# Designing a minibinder for a Corynebacterium helix-turn-helix domain-containing protein

Target sequence: MTLIPASGNLHFTRDTQRRVAHSIDRLSVLHDETGHPLPDDINEVLHAVLRAIAEGEPLSVSSLPEEVTPNTAASMLGLSRTTVMKYVDEGRLHATKVGSHHRIPAREVLALRDEIERKRLDAVFDVMQLEHTMGNSH

Starting binder sequence: MEEKKLTKKQKEYLDEFLDKILDIAKKIVEELDDEEEKKAFKKMKELVEEVKKSDDPKEIVRIFKEKKEEYFAGFEFLSDRFERIFSSIVNQ

A model of the two together, with the target as the first chain:
């Protein structure tokens, strides 16, 4: 059994990886049973999955709901749940209550995640500039 | 005979570089205000202070390599930058 369809984690034998890698070079556009191309976004998703398999990377697949819990937001951001709730209290993230539980728009969490990643990338470039300036004594 | 140690001027430049990297990281830490990241920053700062006690490039690289997994958890995006600089002072 080359596929274990549980919990969104999939593992593939090396033989399956090789077969996919060989086949993916021959694919351009996936089609439905009537010969019509699948929509571009579906083709993109399927090609991304096939490429990950061909490269031997672990594959985890999940859908992102429109709203997420604070625990899920914390995992997406790489921060503690306490920090996420602090951001909600400060208005850096917006949340609605459903009963006693908070829901945070997934798009806001993704936007903040992208902002954090940009800051980290900027920090790397700042250090690279320092390396150049100080390494000139080489 | 001991390998060449960093000159006083070279050591001062290295220590200044390390301080500037800490300043860059500290800005992110202060903005995110996350307690786990603050703990990670303290560990990274401890490693930098240990490195500052040495002017021996091989010792500096050894200290970093032995401790980077523990002391750079949460700052892996910077660890390659540190490794490059420390390796360059050995390979001069």
């Amino acid at each position: 059994m080359t596929l274990i369809p549980a919990s969104g984690n999939l593992h593939f034998t090396r033989d399956t990886q090789r077969r996919v890698a060989h086949s993916i070079d021959r694919l351009s556009v996936l089609h439905d049973e009537t010969g019509h191309p699948l929509p571009d976004d579906i083709n993109e998703v399927l090609h991304a999955v096939l490429r990950a398999i061909a490269e031997g990377e672990p594959l985890s697949v999940s859908s992102l709901p429109e709203e997420v819990t604070p625990n899920t937001a914390a995992s997406m951001l790489g921060l503690s749940r306490t920090t996420v709730m602090k951001y909600v209290d400060e208005g850096r993230l917006h949340a609605t209550k459903v009963g006693s539980h908070h829901r945070i728009p997934a798009r806001e969490v993704l936007a903040l995640r992208d902002e954090i990643e940009r800051k980290r990338l900027d920090a790397v470039f700042d250090v690279m500039q320092l390396e150049h300036t100080m390494g000139n004594s080489h | 005979m001991e390998e060449k140690k960093l000159t006083k001027k070279q050591k001062e430049y290295l220590d200044e570089f390390l301080d500037k990297i800490l300043d860059i990281a500290k800005k992110i830490v202060e903005e995110l205000d996350d307690e786990e990241e603050k703990k990670a920053f303290k560990k990274m700062k401890e490693l930098v202070e240990e490195v500052k006690k040495s002017d021996d490039p091989k010792e500096i690289v050894r200290i970093f390599k032995e401790k980077k997994e523990e002391y750079f958890a949460g700052f892996e995006f910077l660890s390659d930058r540190f490794e490059r600089i420390f390796s360059s002072i050995v390979n001069q």

All structures here are computed, and the effect of each mutation is inferred from a prediction rather than measured.

## Helix 4 and the turn out of helix 1

Binder S88, in helix 4, has no lasting contact with the target. What does S to K at position 88 do?

Result: Predicted binding is essentially unchanged, and the starting design stays. The lysine makes no lasting contact either, which probably explains the indifference.

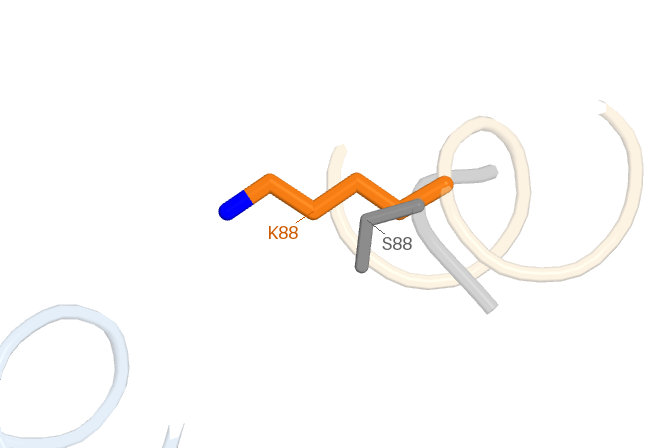
S to K at position 88, with the old side chain gray and the new one orange; target residues, blue in these close-ups, are too distant to be drawn. These views use one predicted model apiece and draw its polar contacts as dashes; only those that persist from model to model count as bonds in the text.

Binder L32, ending helix 1, rests against target I116 and makes a backbone hydrogen bond with Y87. Binder F77, in helix 4, lies against target R120 and V124. What follows from L to Q at position 32 with F to S at position 77?

Result: The predicted effect is strongly negative. The complex cannot be modelled reliably. Both mutations replace hydrophobic surface with polar groups, and either could be responsible.

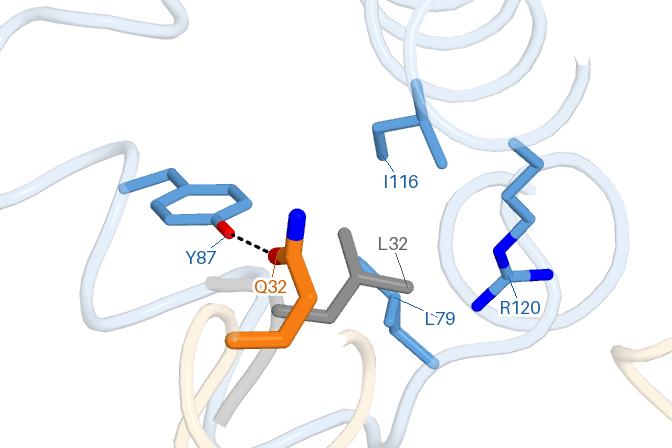
L to Q at position 32, with target L79, Y87, I116 and R120.

In the loop after L32, binder D34 touches target L79 and hydrogen-bonds to S80 and T83. How does L to M at position 32 with D to M at position 34 fare?

Result: The calculation strongly disfavors the pair, and gives no dependable binding geometry. Methionine cannot reproduce aspartate's side-chain hydrogen bonds, a plausible cause, though position 32 may contribute.

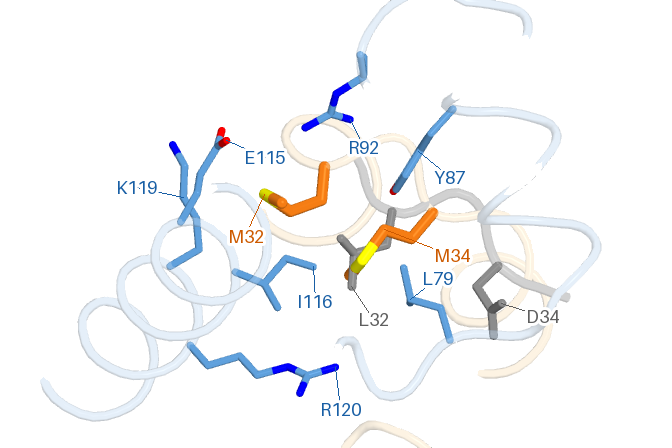
L to M at position 32 and D to M at position 34, with target L79, Y87, I116 and R120 among the neighbors.

Binder I28, in helix 1, leans on target R120. Binder R81, in helix 4, lies along target V124, V127 and M128 and forms a salt bridge with E131. What about I to S at position 28 with R to E at position 81?

Result: Predicted binding is reduced. S28 loses steady contact, while E81 still touches the valines but puts a negative charge beside target E131. Lost packing and repulsion may both matter.

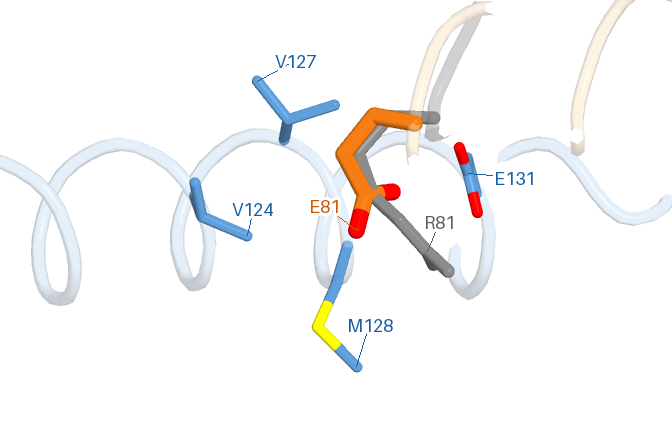
R to E at position 81, with target V124, V127, M128 and E131.

## Around target V127 and E131

In helix 1, binder F17 touches target V127, L130, E131 and M134, while binder I24 touches A123, D126 and V127. What happens with F to Y at position 17 and I to N at position 24?

Result: The predicted effect is positive, and this variant becomes the best design so far. Y17 gives up M134 but hydrogen-bonds to target E131, and N24 gives up V127 but hydrogen-bonds to D126. Binder Y13 and E16 also reach target L130. Offering hydrogen-bond donors to acidic side chains probably helps, though the mutations cannot be credited separately.

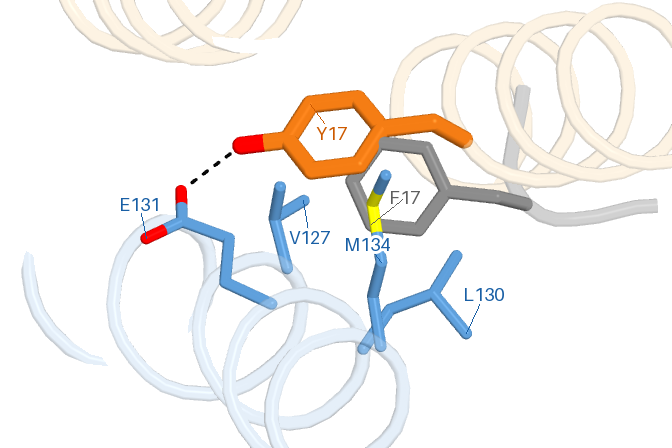
F to Y at position 17, with target V127, L130, E131 and M134.

Binder R81 now touches target V124 and M128 and still pairs with E131. What is the effect of R to I at position 81 alone?

Result: The mutation is computed to be unfavorable. I81 contacts target V124 and V127, but the salt bridge goes, as does binder Y17's hydrogen bond to the E131 side chain. Binder R84 pairs with E131 instead, apparently without making up the loss.

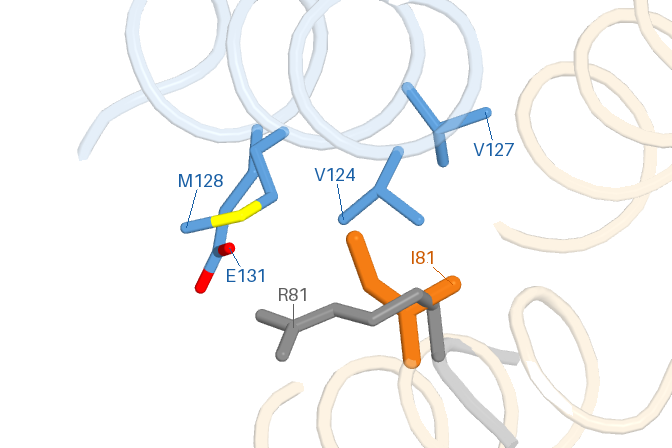
R to I at position 81, with target V124, V127, M128 and E131.

Binder E31, late in helix 1, forms a salt bridge with target K119 but sits near the like-charged E115. How does E to K at position 31 fare alongside R to S at position 81, which replaces the partner of target E131?

Result: The pair is disfavored by the calculation. K31 touches target K119 without a salt bridge and makes a backbone hydrogen bond with R92, while S81 only grazes V124 and V127. The loss fits a preference for arginine at 81, although position 31 may share the blame.

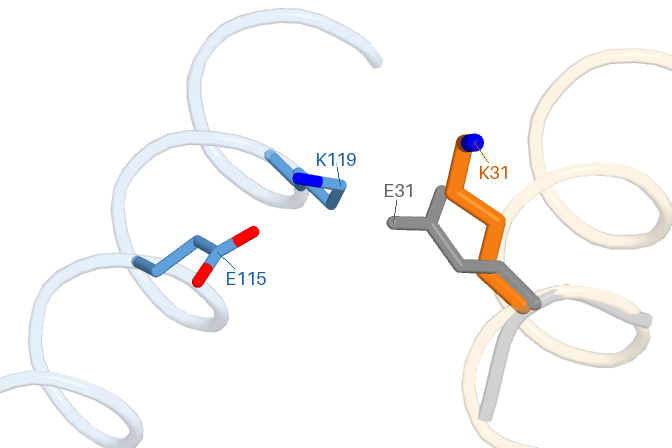
E to K at position 31, with target E115 and K119.

Binder I21, in helix 1, meets target V127, and binder I89, in helix 4, meets M134. What comes of I to V at position 21 with I to V at position 89?

Result: Predicted binding is greatly reduced. V21 still touches target V127, but V89 loses M134 and binder Y13 leaves L130. Shorter side chains may loosen the fit, though the contacts hardly explain so large a drop.

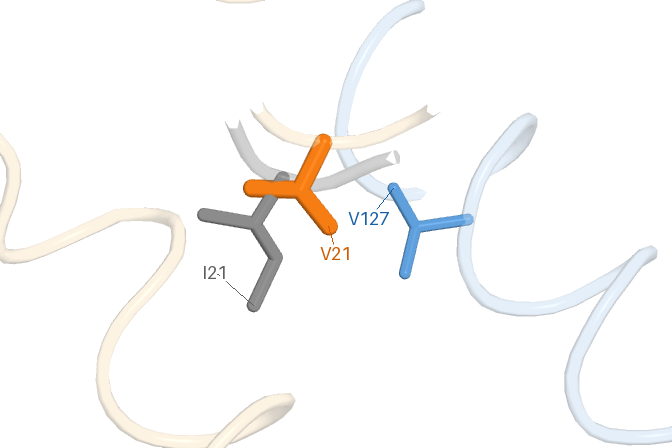
I to V at position 21, with target V127.

Binder Y13, in helix 1, touches target L130 and M134 and hydrogen-bonds to the L130 backbone. Binder I85, in helix 4, touches target E131 and M134. What do Y to R at position 13 and I to L at position 85 do?

Result: The predicted effect is strongly negative. R13 leaves target L130, touching M134 and hydrogen-bonding to its backbone. L85 keeps the same partners, but binder I89 loses M134. A charged side chain may suit this hydrophobic patch poorly, though leucine's different shape could also matter.

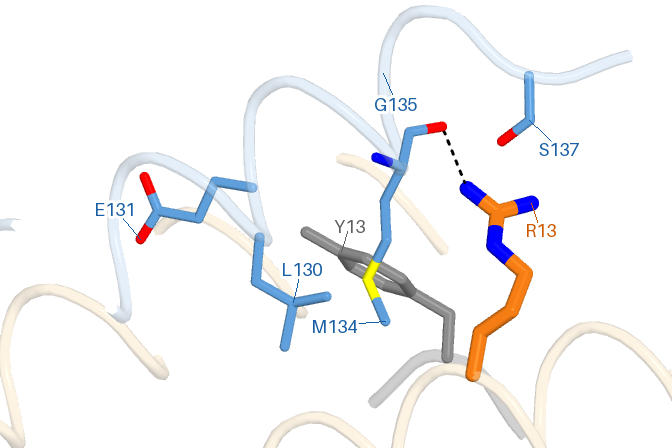
Y to R at position 13, with target L130, E131, M134, G135 and S137.

Binder Y17 covers target V127, L130 and E131, hydrogen-bonding to the last. What happens with Y to N at position 17?

Result: This mutation is computed to be highly unfavorable, and no reliable arrangement of the complex emerges. Asparagine can donate hydrogen bonds, but is probably too small and polar to cover this surface.

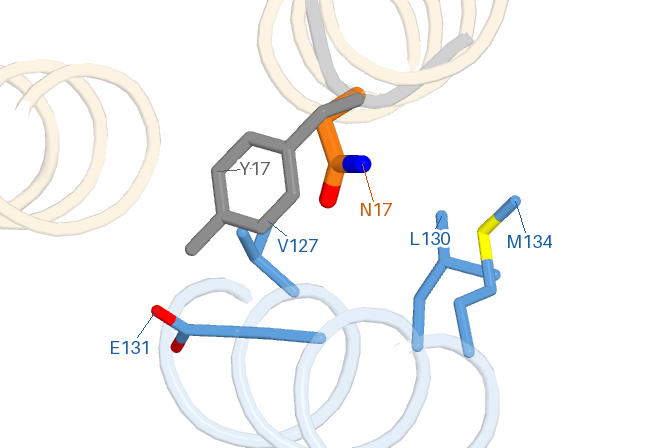
Y to N at position 17, with target V127, L130, E131 and M134.

## Along helix 1 and its neighbors

Binder L32 now touches target L79 and I116, with its backbone bonded to Y87. What follows from L to F at position 32 together with Y to I at position 17, the site facing target V127, L130 and E131?

Result: Predicted binding is about the same, so Y17 and L32 stay. I17 touches target L130 and E131 without the hydrogen bond. F32 keeps the backbone bond and lies against target R92, I116 and K119. Both sites may accept other bulky hydrophobic residues, or a gain at one may mask a loss at the other.

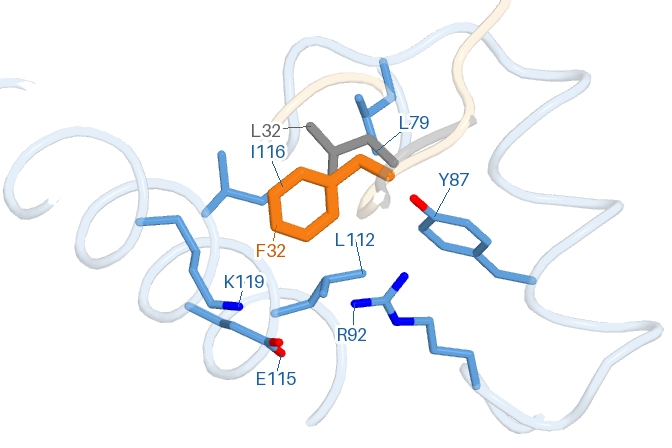
L to F at position 32, with target L79, Y87, R92, I116 and K119 among the neighbors.

Binder I21 has target V127 as its partner. What does I to T at position 21 do alone?

Result: The calculation strongly disfavors it. T21 loses target V127 and merely brushes F125, while binder Y13 and Y17 lose their hydrogen bonds to the target. Together with the valine variant, this suggests that isoleucine's full hydrophobic bulk helps seat helix 1.

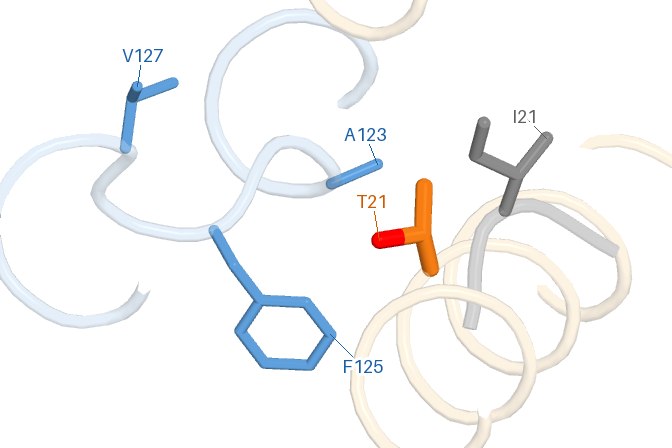
I to T at position 21, with target A123, F125 and V127.

Binder I28 touches target R120, and binder D34 hydrogen-bonds to S80 and T83. How do I to F at position 28 and D to W at position 34 fare?

Result: The predicted effect is severely negative. The binder's placement becomes uncertain. Crowding by either ring, or loss of aspartate's hydrogen bonds, could be the cause.

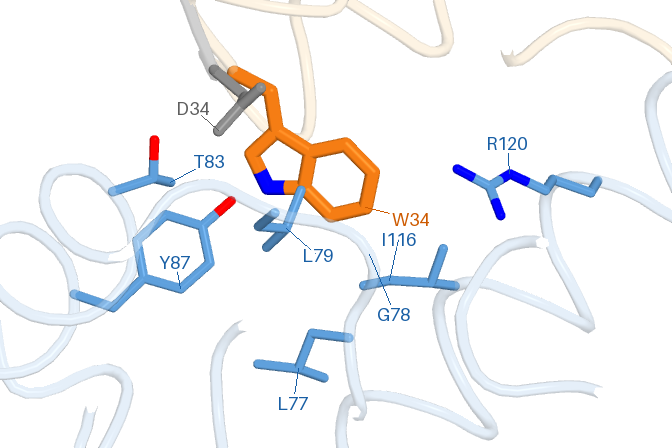
D to W at position 34, with the variant laid onto the earlier design's pose near target L79, T83, Y87, I116 and R120.

Binder E31 pairs with target K119, and binder L78, in helix 4, touches A123 and V124. What about E to P at position 31 with L to F at position 78?

Result: Predicted binding is reduced. F78 additionally reaches target V127, but P31 loses the salt bridge, showing only a backbone hydrogen bond with R92. Binder Y13 and E16 leave target L130. The missing charge, proline's strain on a helix or the larger ring could each contribute.

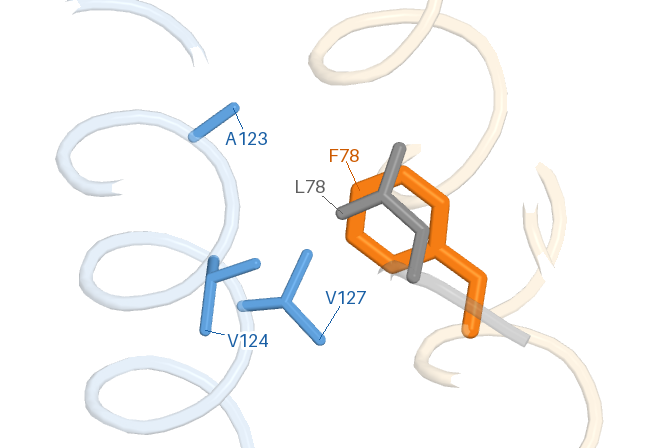
L to F at position 78, with target A123, V124 and V127.

Binder D33, in the loop, meets target K86 through a salt bridge and a backbone hydrogen bond. Binder E37, in helix 2, pairs with target R120. What comes of D to N at position 33 with E to V at position 37?

Result: The pair is computed to be unfavorable. N33 keeps only the backbone bond, and V37 lightly skims target G78 and L79. Removing acids from beside these basic residues is the likely cost, though their shares are unknown.

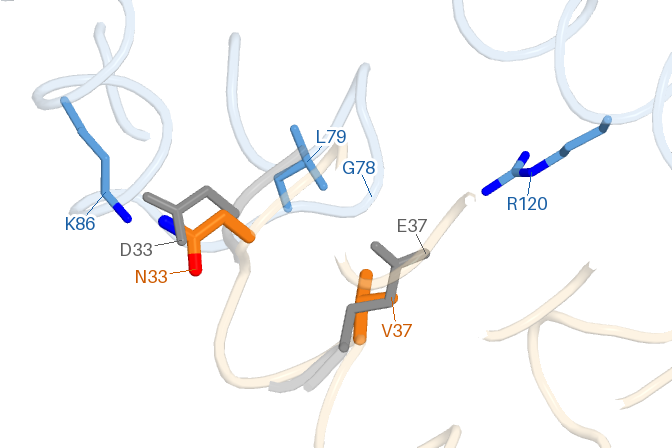
D to N at position 33 and E to V at position 37, with target G78, L79, K86 and R120.

Binder Y13 lies against target L130 and M134, with a hydrogen bond to the L130 backbone. What does Y to F at position 13 do?

Result: Predicted binding is improved, and the mutation is kept. F13 retains both contacts without the hydrogen bond. The ring therefore seems to matter more than the hydroxyl, which may cost more to strip of water than its bond repays.

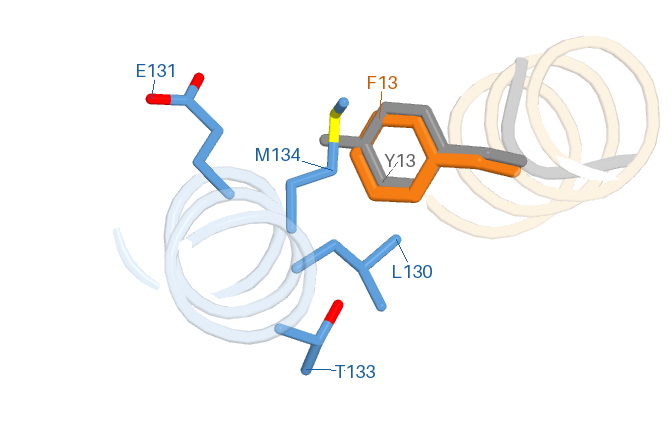
Y to F at position 13, with target L130, E131, T133 and M134.

## The interface as a whole

The best design overall carries Y to F at position 13, F to Y at position 17 and I to N at position 24. Its interface is confidently modelled, and its predicted binding is improved over the start.

Final binder sequence: MEEKKLTKKQKEFLDEYLDKILDNAKKIVEELDDEEEKKAFKKMKELVEEVKKSDDPKEIVRIFKEKKEEYFAGFEFLSDRFERIFSSIVNQ

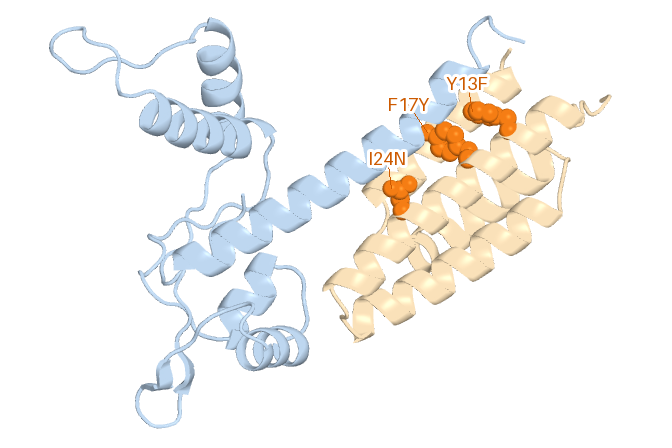
The final complex, with the target pale blue, the binder pale orange and the side chains that differ from the start as orange spheres.

The predictions favor hydrophobic cover for target V127, L130 and M134: phenylalanine at binder position 13, a bulky residue such as tyrosine at 17, and isoleucine at 21. They also favor partners for the target's acids, with binder R81 and Y17 meeting E131, and N24 meeting D126.

Evidence from paired mutations, which is less certain, supports keeping binder I28, L32, F77, L78, I85 and I89 for packing. It also supports acids at binder positions 31, 33 and 37, near target K119, K86 and R120, and binder D34 for its hydrogen bonds to target S80 and T83.

The calculations argue against small polar residues at binder positions 17 and 21, against replacing R81, and, more tentatively, against large hydrophobic residues at 34. An extra hydrogen bond is not automatically favored: beside target L130 and M134, a plain aromatic ring is predicted to do better.